User: The target is a low molecular weight phosphotyrosine protein phosphatase from Actinomycetes: MKKPSVLFVCVKNGGKSQMAAALARKKAGNAIDVFSGGTQPGNSLNEESRKSVEAVGASFKGEYPKPIDPDLLRSVDRVVVVGGTAQVDQVEGMRGSVETWDIDEPSLRGIEGEERMTLIRDEISKRVDALIAQLTSHC

The starting design is a 65-residue minibinder: GPKTFEERKQELESGMHWVEDDWLNFTPEQREIKQRRLLEVFGDDPFLAFEINKFFAEMYYAYGQ

Co-folded model of the target and the binder:
């Protein structure tokens, strides 16, 4: 059976898309191929994001901000845009589908720091669980 | 213990990066709230307050009003 694949995308590829990818790798192990990229990649990984995923045993080890690989974009089973600023259009030759996750921002109601990042991570984790279930289901 | 300037600067950069990733999902009111929240947390340091205000001005210019 062909191994499912997912590409997580945001603007900088230093925070949300890296968190989603790290959580997906931790949770799915070898069951899914996980990639990430940015529409305008930055220069560094988000340190608070890194600490947050490490708190649950995930990791950014070996990662860095990078552009979207066009071959991956065409070949993965799912493209997930994490947040609202990055734009990824369905293009001719894409094998999979594009979806967008609008993640809550707790600071709009005054939640900051570690609590804020925990809430964000936990929402992303829940969506990753659902995605893995979809990608690995056998009907 | 108290956070160092470098630790606070790194936290602010993290927060500003997050704002950029969500900019188009925020209403104008939510963008103002985000700026106020960052100033409440980091604005006691004049350098960090300047960085916040500069960042938001650049975001408004880059993505329109």
């Amino acid at each position: 059976m062909k191994k499912p694949s997912v590409l997580f995308v945001c603007v900088k590829n230093g925070g949300k898309s890296q968190m989603a990818a790290a959580l997906a790798r931790k949770k799915a192990g070898n069951a899914i191929d996980v990639f990430s990229g940015g529409t305008q990649p930055g220069n560094s990984l988000n340190e608070e994001s890194r600490k947050s995923v490490e708190a649950v045993g995930a990791s950014f080890k070996g990662e860095y901000p990078k552009p979207i690989d066009p071959d991956l974009l065409r070949s993965v089973d799912r493209v997930v845009v994490v947040g609202g600023t990055a734009q990824v259009d369905q293009v001719e030759g894409m094998r999979g589908s594009v979806e967008t996750w609008d993640i809550d921002e707790p600071s709009l109601r005054g939640i900051e720091g570690e609590e804020r990042m925990t809430l964000i991570r936990d929402e992303i984790s829940k969506r990753v669980d659902a995605l893995i279930a979809q990608l690995t289901s056998h009907c | 213990g108290p956070k160092t300037f470098e630790e606070r600067k790194q936290e602010l950069e993290s927060g500003m990066h997050w704002v950029e990733d969500d900019w188009l999902n925020f209403t104008p009111e939510q963008r103002e709230i985000k700026q106020r929240r960052l100033l409440e947390v980091f604005g006691d340091d004049p350098f960090l307050a300047f960085e916040i205000n500069k960042f938001f001005a650049e975001m408004y210019y880059a993505y329109g009003q």

How does it sit on the target?

Advisor: Its first helix supplies most contacts. Binder Trp18 rests against target Lys16, Met19, Arg116, Met117 and Ile120, binder Asp21 lies beside target Cys10 and Val11, and binder Asp22 pairs with target Lys16. The following loop and second helix cover target Glu105 and Leu108, while the third helix touches target Thr85. All structures and binding effects here are computed estimates, untested by experiment.

User: What happens with p.Asp22Lys + p.Lys34Leu in the binder?

Advisor: Asp22 and Lys34 form salt bridges with target Lys16 and Glu105, respectively. Predicted binding is reduced, so the start is retained. The mutant has no reliable pose. Losing both bridges and putting a positive charge near target Lys16 could explain this, but neither substitution is isolated.

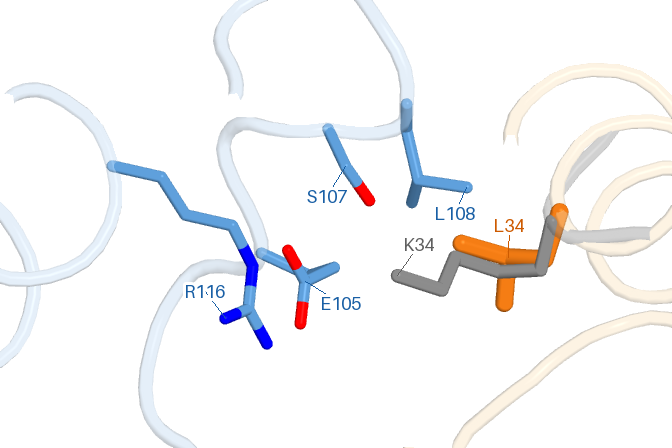
Binder p.Lys34Leu overlaid on the earlier pose near target Glu105 and Leu108, with the old side chain gray, the new one orange and target residues blue. Throughout, dashed lines are the polar contacts of just the one model drawn; only those that persist from model to model count as bonds in the text.

User: And p.Gln10Glu?

Advisor: Gln10, in the first helix, only grazes target Glu47. Predicted binding is essentially unchanged, and the start stays. Glu10 lies against that glutamate, where added contact may offset charge repulsion.

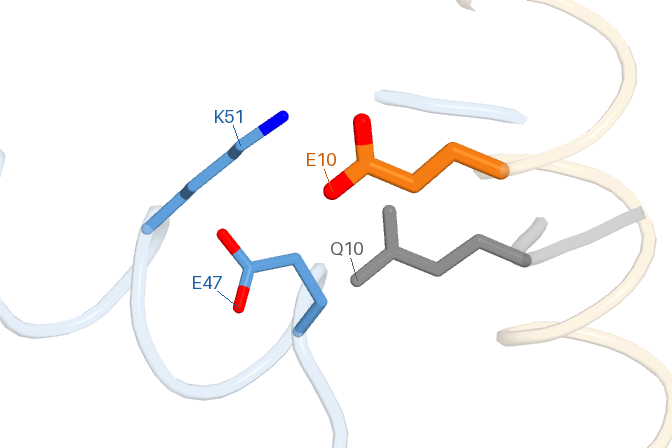
Binder p.Gln10Glu with target Glu47 and Lys51.

User: What about p.Ser14Asn + p.Asp22Asn?

Advisor: Ser14 hydrogen-bonds to target Asn46, and Asp22 pairs with target Lys16. This mutant has reduced predicted binding and is set aside. Its placement is uncertain. Neutralizing the salt bridge is a plausible cause, though Asn14 may contribute.

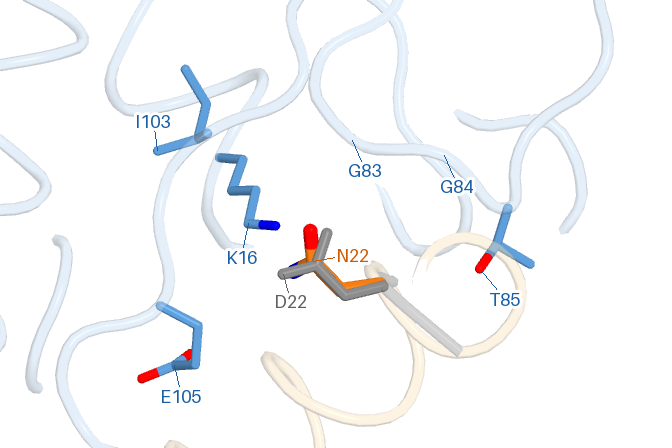
Binder p.Asp22Asn overlaid on the earlier pose near target Lys16 and Glu105.

User: How does p.Asp21Val + p.Lys34Ser fare?

Advisor: Asp21 hydrogen-bonds to the target's Val11 backbone and Thr85, while Lys34 engages target Glu105, Ser107 and Leu108. Predicted binding is reduced, leaving the start ahead. No dependable pose emerges. Valine cannot make side-chain hydrogen bonds and serine cannot form a salt bridge, so either loss could matter.

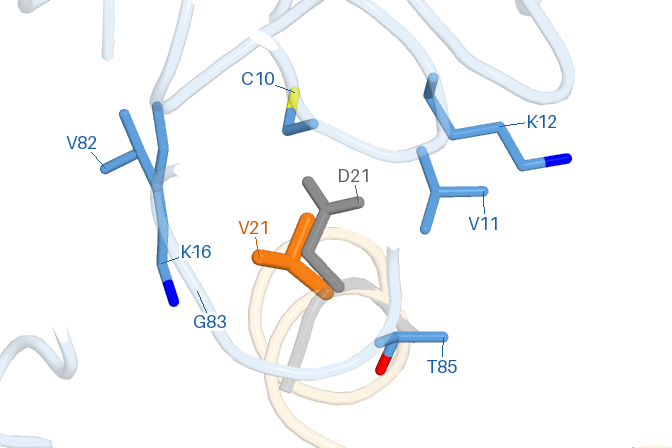
Binder p.Asp21Val overlaid on the earlier pose near target Cys10, Val11 and Thr85.

User: What does p.Ser14Asp do?

Advisor: It replaces the first-helix serine bonded to target Asn46. Predicted binding is greatly improved, making this the best design so far. Asp14 rests against Asn46 and hydrogen-bonds to the backbone of target Glu47. Carboxylates suit the exposed backbone amides at the start of a helix, which probably explains the gain.

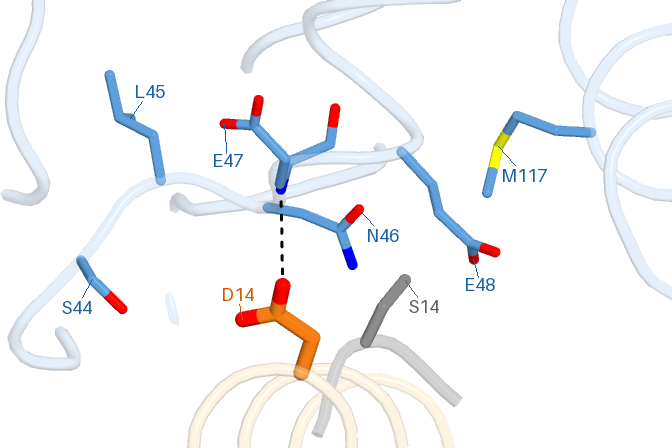
Binder p.Ser14Asp with target Asn46, Glu47 and Glu48.

User: On that design, what about p.Leu24His + p.Phe26Val?

Advisor: Leu24 touches target Thr85, and Phe26, in the binder's loop, covers target Glu105 and Leu108. Predicted binding is sharply reduced, so both are dropped. The mutant cannot be placed reliably, though lost nonpolar packing is a reasonable guess.

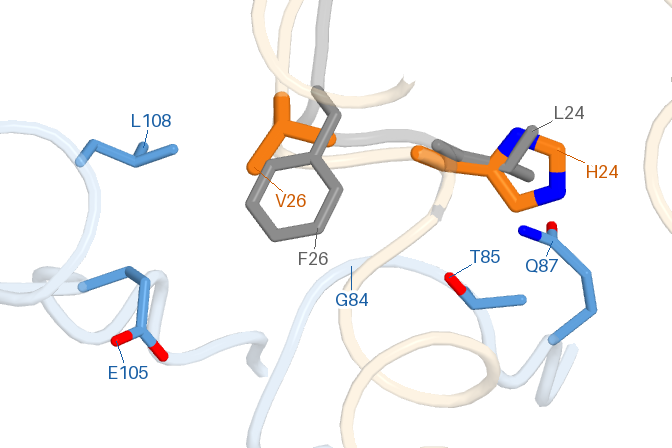
Binder p.Leu24His + p.Phe26Val overlaid on the earlier pose near target Thr85, Glu105 and Leu108.

User: And p.Gly15His + p.Trp18Phe?

Advisor: Binder Gly15 has no stable contact. Trp18 occupies the pocket around target Lys16, Met117 and Ile120 and hydrogen-bonds to target Glu105. The pair greatly improves predicted binding and is carried forward. His15 reaches target Arg116, while Phe18 keeps much of the pocket packing. The added contact, a better-fitting ring or both may be responsible.

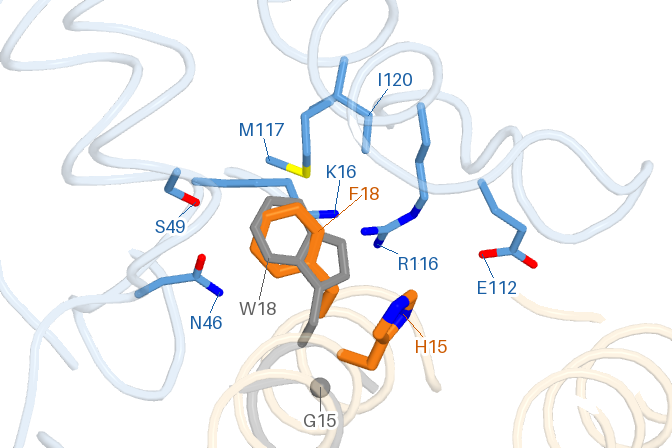
Binder p.Gly15His + p.Trp18Phe with target Lys16, Arg116, Met117 and Ile120.

User: What follows from p.Phe26Asp + p.Arg37Thr?

Advisor: Phe26 lies against target Glu105 and Leu108, and Arg37, in the second helix, skims the target stretch around Ser107. Predicted binding is reduced, and neither is kept. Asp26 makes no lasting contact, Thr37 remains peripheral, and binder Lys34 loses its salt bridge. Replacing a ring with an acid beside target Glu105 is plausibly costly.

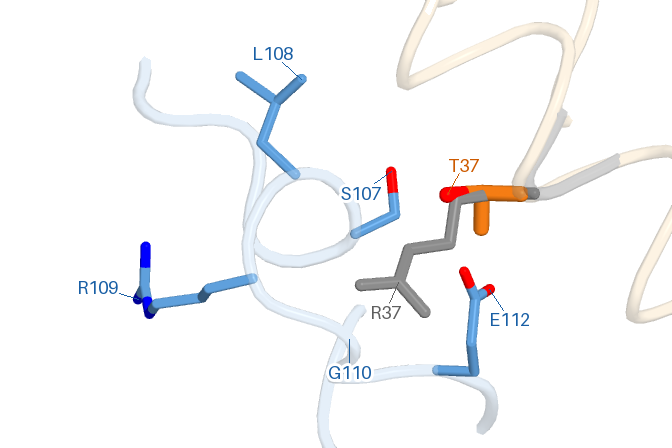
Binder p.Arg37Thr with target Ser107, Gly110 and Glu112.

User: How about p.Phe18Gly + p.Lys34His?

Advisor: Phe18 fills the pocket, and Lys34 bonds to target Glu105 and Ser107. With predicted binding greatly reduced, this mutant is discarded. Gly18 merely brushes target Lys16, while His34 keeps the Ser107 bond without the salt bridge. Binder Asp14 also loses its bonds to the target backbone. An emptied pocket and a more flexible helix are likely contributors.

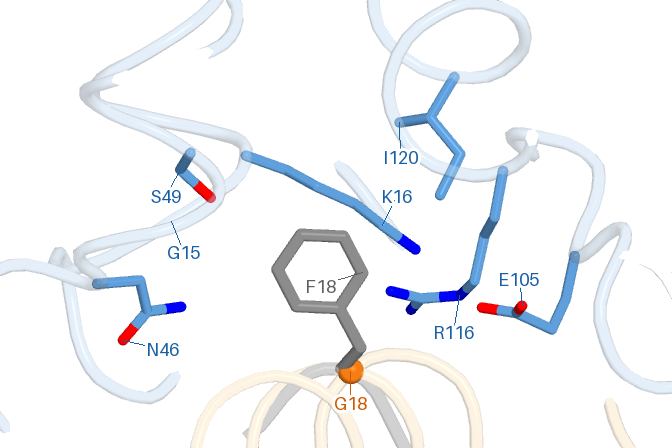
Binder p.Phe18Gly with target Gly15, Lys16 and Ile120.

User: And p.Asp21Gln + p.Gln30Ile?

Advisor: Asp21 touches target Cys10 and bonds to target Val11, Gly84 and Thr85, while Gln30 meets target Leu108. Predicted binding is heavily reduced, so the best design so far stands. There is no trustworthy pose. The target's Cys10 loop may prefer a short, charged side chain, although Ile30 could share the blame.

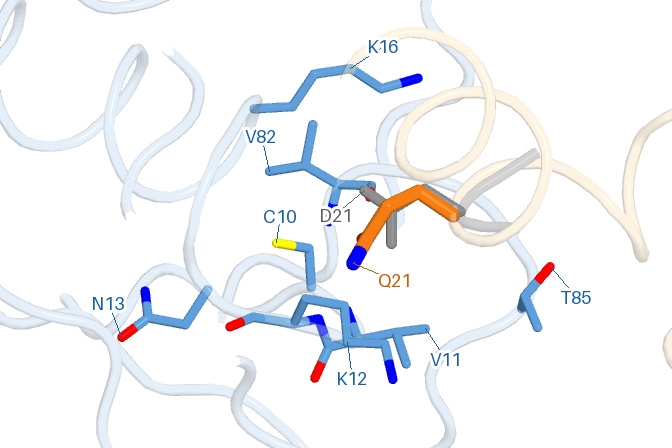
Binder p.Asp21Gln overlaid on the earlier pose near target Cys10, Val11 and Lys16.

User: What does p.Phe18Tyr + p.Arg37Lys give?

Advisor: Phe18 sits against target Lys16, Met117 and Ile120, whereas Arg37 makes only glancing contacts. Predicted binding is about the same, and the pair is not adopted. Tyr18 keeps that packing and hydrogen-bonds to target Ser49, and Lys37 bonds to the target's Ser107 backbone. Binder His15 loses its packing against target Arg116, perhaps cancelling any benefit.

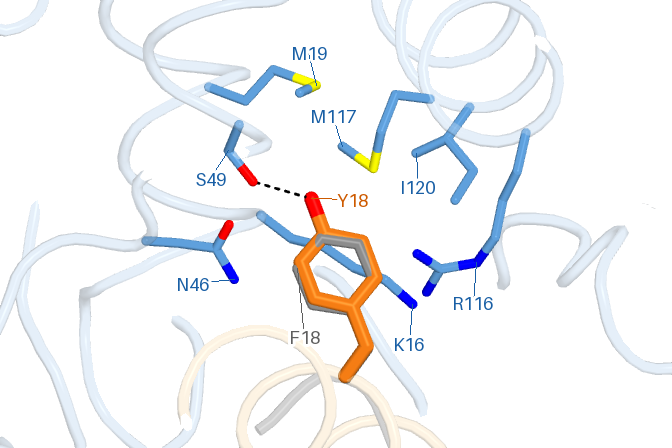
Binder p.Phe18Tyr with target Ser49, Met117 and Ile120.

User: And p.Arg37Asn alone?

Advisor: Arg37 lightly touches target Ser107 through Gly110, plus Glu112. Replacing it leaves predicted binding essentially unchanged, so arginine stays. Asn37 has no persistent contact, suggesting that this position contributes little.

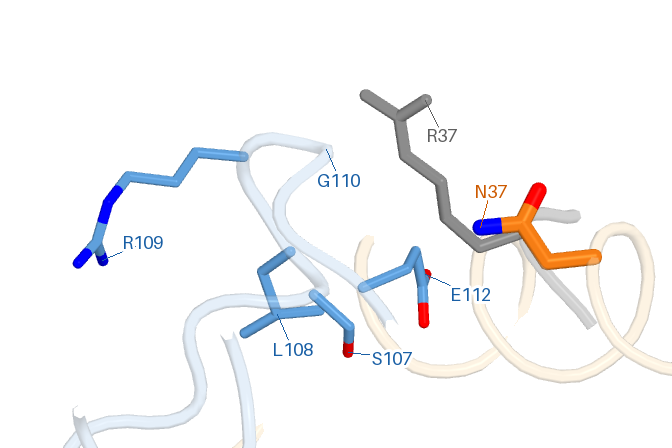
Binder p.Arg37Asn with target Ser107, Gly110 and Glu112.

User: What about p.Lys34Leu alone?

Advisor: Lys34, in the second helix, bonds to target Glu105 and Ser107 but sits near the positive target Arg116. Predicted binding is improved, and this becomes the best design so far. Leu34 nestles against target Ser107 and Leu108, and binder His15 gains a hydrogen bond to Arg116. Packing and relief from repulsion probably outweigh the lost salt bridge. This points to Lys22 as the problem in the first mutant, although the backgrounds differ.

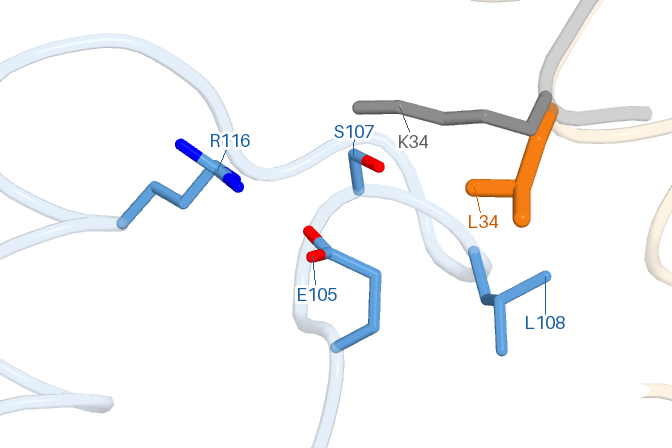
Binder p.Lys34Leu with target Glu105, Ser107, Leu108 and Arg116.

User: How does p.Gln10Arg + p.Trp23Asn compare?

Advisor: Gln10 grazes target Glu47, and Trp23 bonds through its backbone to target Thr85. Predicted binding is greatly reduced, so neither is retained. Arg10 lies against Glu47 and Asn23 keeps the backbone bond, so the contacts do not explain the drop. The tryptophan might support the binder's own fold.

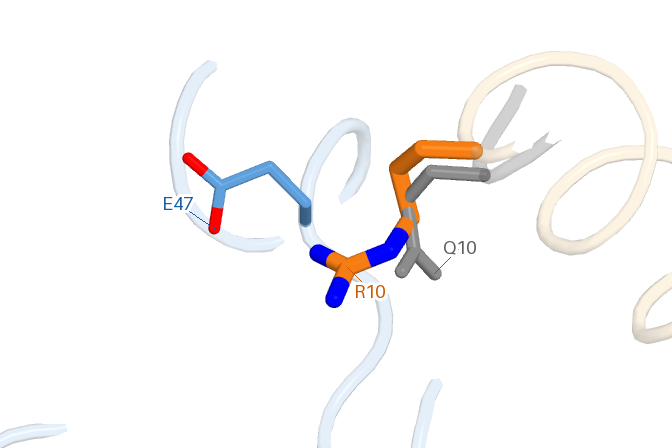
Binder p.Gln10Arg with target Glu47.

User: And p.His15Ile + p.Asn25Ser?

Advisor: His15 hydrogen-bonds to target Ser107 and Arg116, and Asn25 to target Asp102. Together the substitutions reduce predicted binding and are left behind. Ile15 still touches Arg116 but makes neither bond, whereas Ser25 keeps the Asp102 bond and adds one to target Gly84. Losing histidine's polar contacts seems the likelier cause.

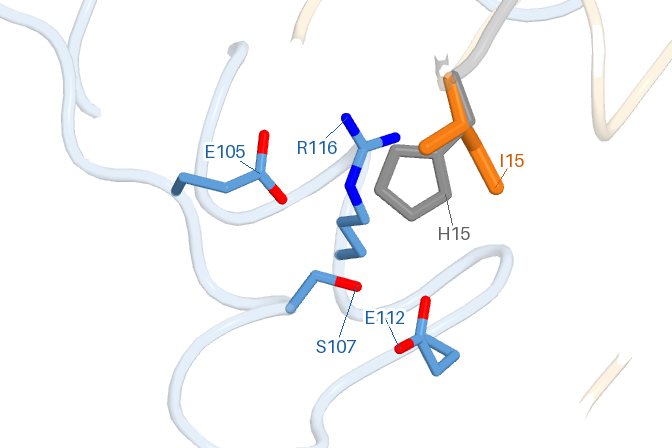
Binder p.His15Ile with target Ser107 and Arg116.

User: What happens with p.His17Asp + p.Ala62Lys?

Advisor: His17 leans on target Lys12, while Ala62, in the third helix, has no regular partner. Predicted binding is improved, and both are carried forward. Asp17 forms a salt bridge with Lys12, and Lys62 hydrogen-bonds to target Gln40. Either new interaction could account for the gain.

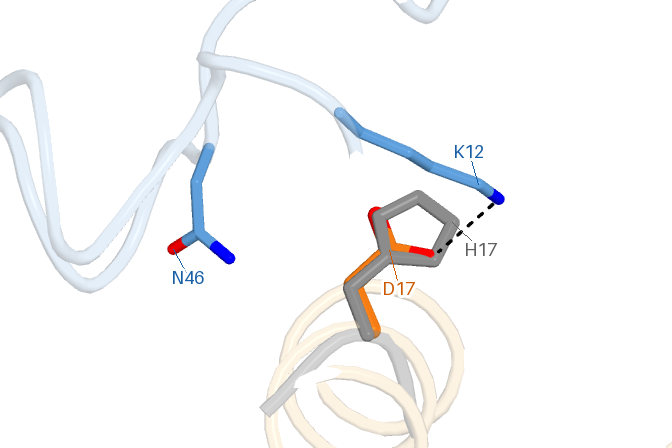
Binder p.His17Asp with target Lys12 and Asn46.

User: How about p.Phe18Ser?

Advisor: Phe18 contacts target Gly15, Lys16, Met19, Met117 and Ile120. Serine reduces predicted binding, so phenylalanine stays. Ser18 hydrogen-bonds to target Arg116, which apparently cannot compensate for vacating a largely nonpolar pocket.

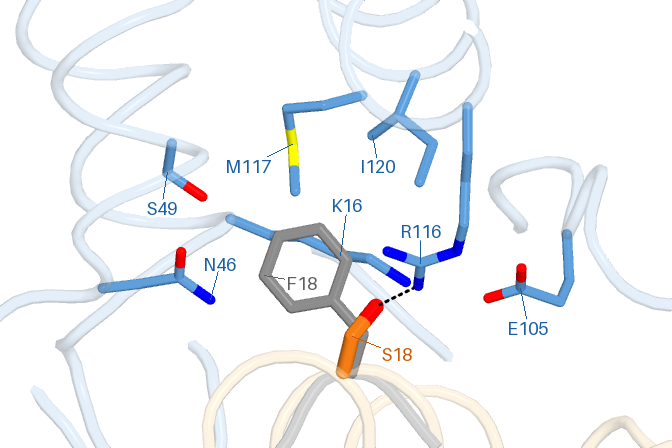
Binder p.Phe18Ser with target Arg116, Met117 and Ile120.

User: And p.Leu24Ala?

Advisor: Leu24, late in the first helix, touches target Thr85 and bonds to it through the binder backbone. Predicted binding is effectively unchanged, and leucine is kept. Ala24 preserves both interactions, so a large side chain seems unnecessary. That makes Val26 or histidine's particular chemistry the likelier trouble in p.Leu24His + p.Phe26Val.

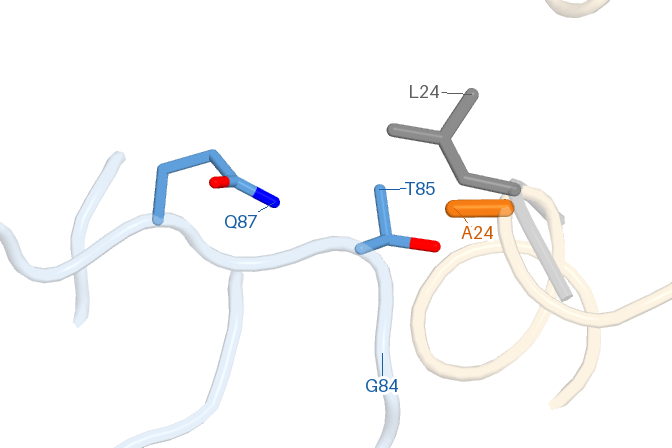
Binder p.Leu24Ala with target Gly84, Thr85 and Gln87.

User: Which design ranks highest overall?

Advisor: It carries p.Ser14Asp + p.Gly15His + p.His17Asp + p.Trp18Phe + p.Lys34Leu + p.Ala62Lys, and its predicted binding is greatly improved over the start, with a confidently modeled interface.

Its sequence is: GPKTFEERKQELEDHMDFVEDDWLNFTPEQREILQRRLLEVFGDDPFLAFEINKFFAEMYYKYGQ

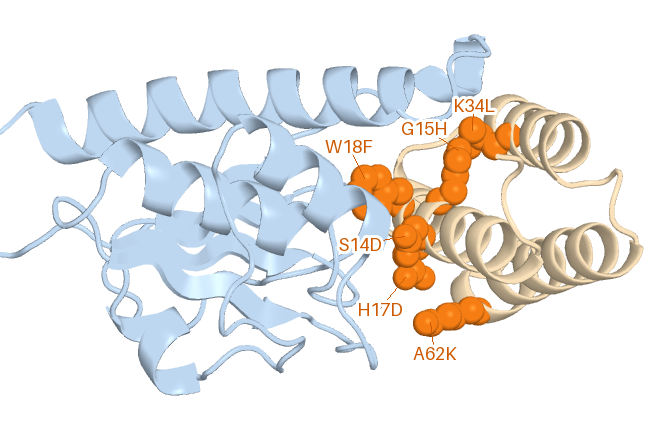
The whole final complex, with the target pale blue, the binder pale orange and side chains that differ from the start as orange spheres.

User: What does this target want from a binder?

Advisor: The predictions favor a first helix with an aromatic anchor among well-placed acids. Binder position 18 suits phenylalanine, or apparently tyrosine, against target Met117 and Ile120. Binder Asp14, bonding to the target backbone at Glu47 and Glu48, gives the clearest individual gain. Evidence from paired substitutions also supports binder Asp21 at the target's Cys10 loop, Asp22 and Asp17 opposite target Lys16 and Lys12, and His15 beside target Arg116.

Beyond that helix, they favor nonpolar cover for target Leu108 from binder Leu34 and probably Phe26, with possible help from Lys62 at target Gln40. Binder positions 10, 24 and 37 tolerate glutamate, alanine and asparagine, respectively. The predictions argue against small residues at position 18 and, less directly, against removing the acids at 21 and 22 or the rings at 23 and 26.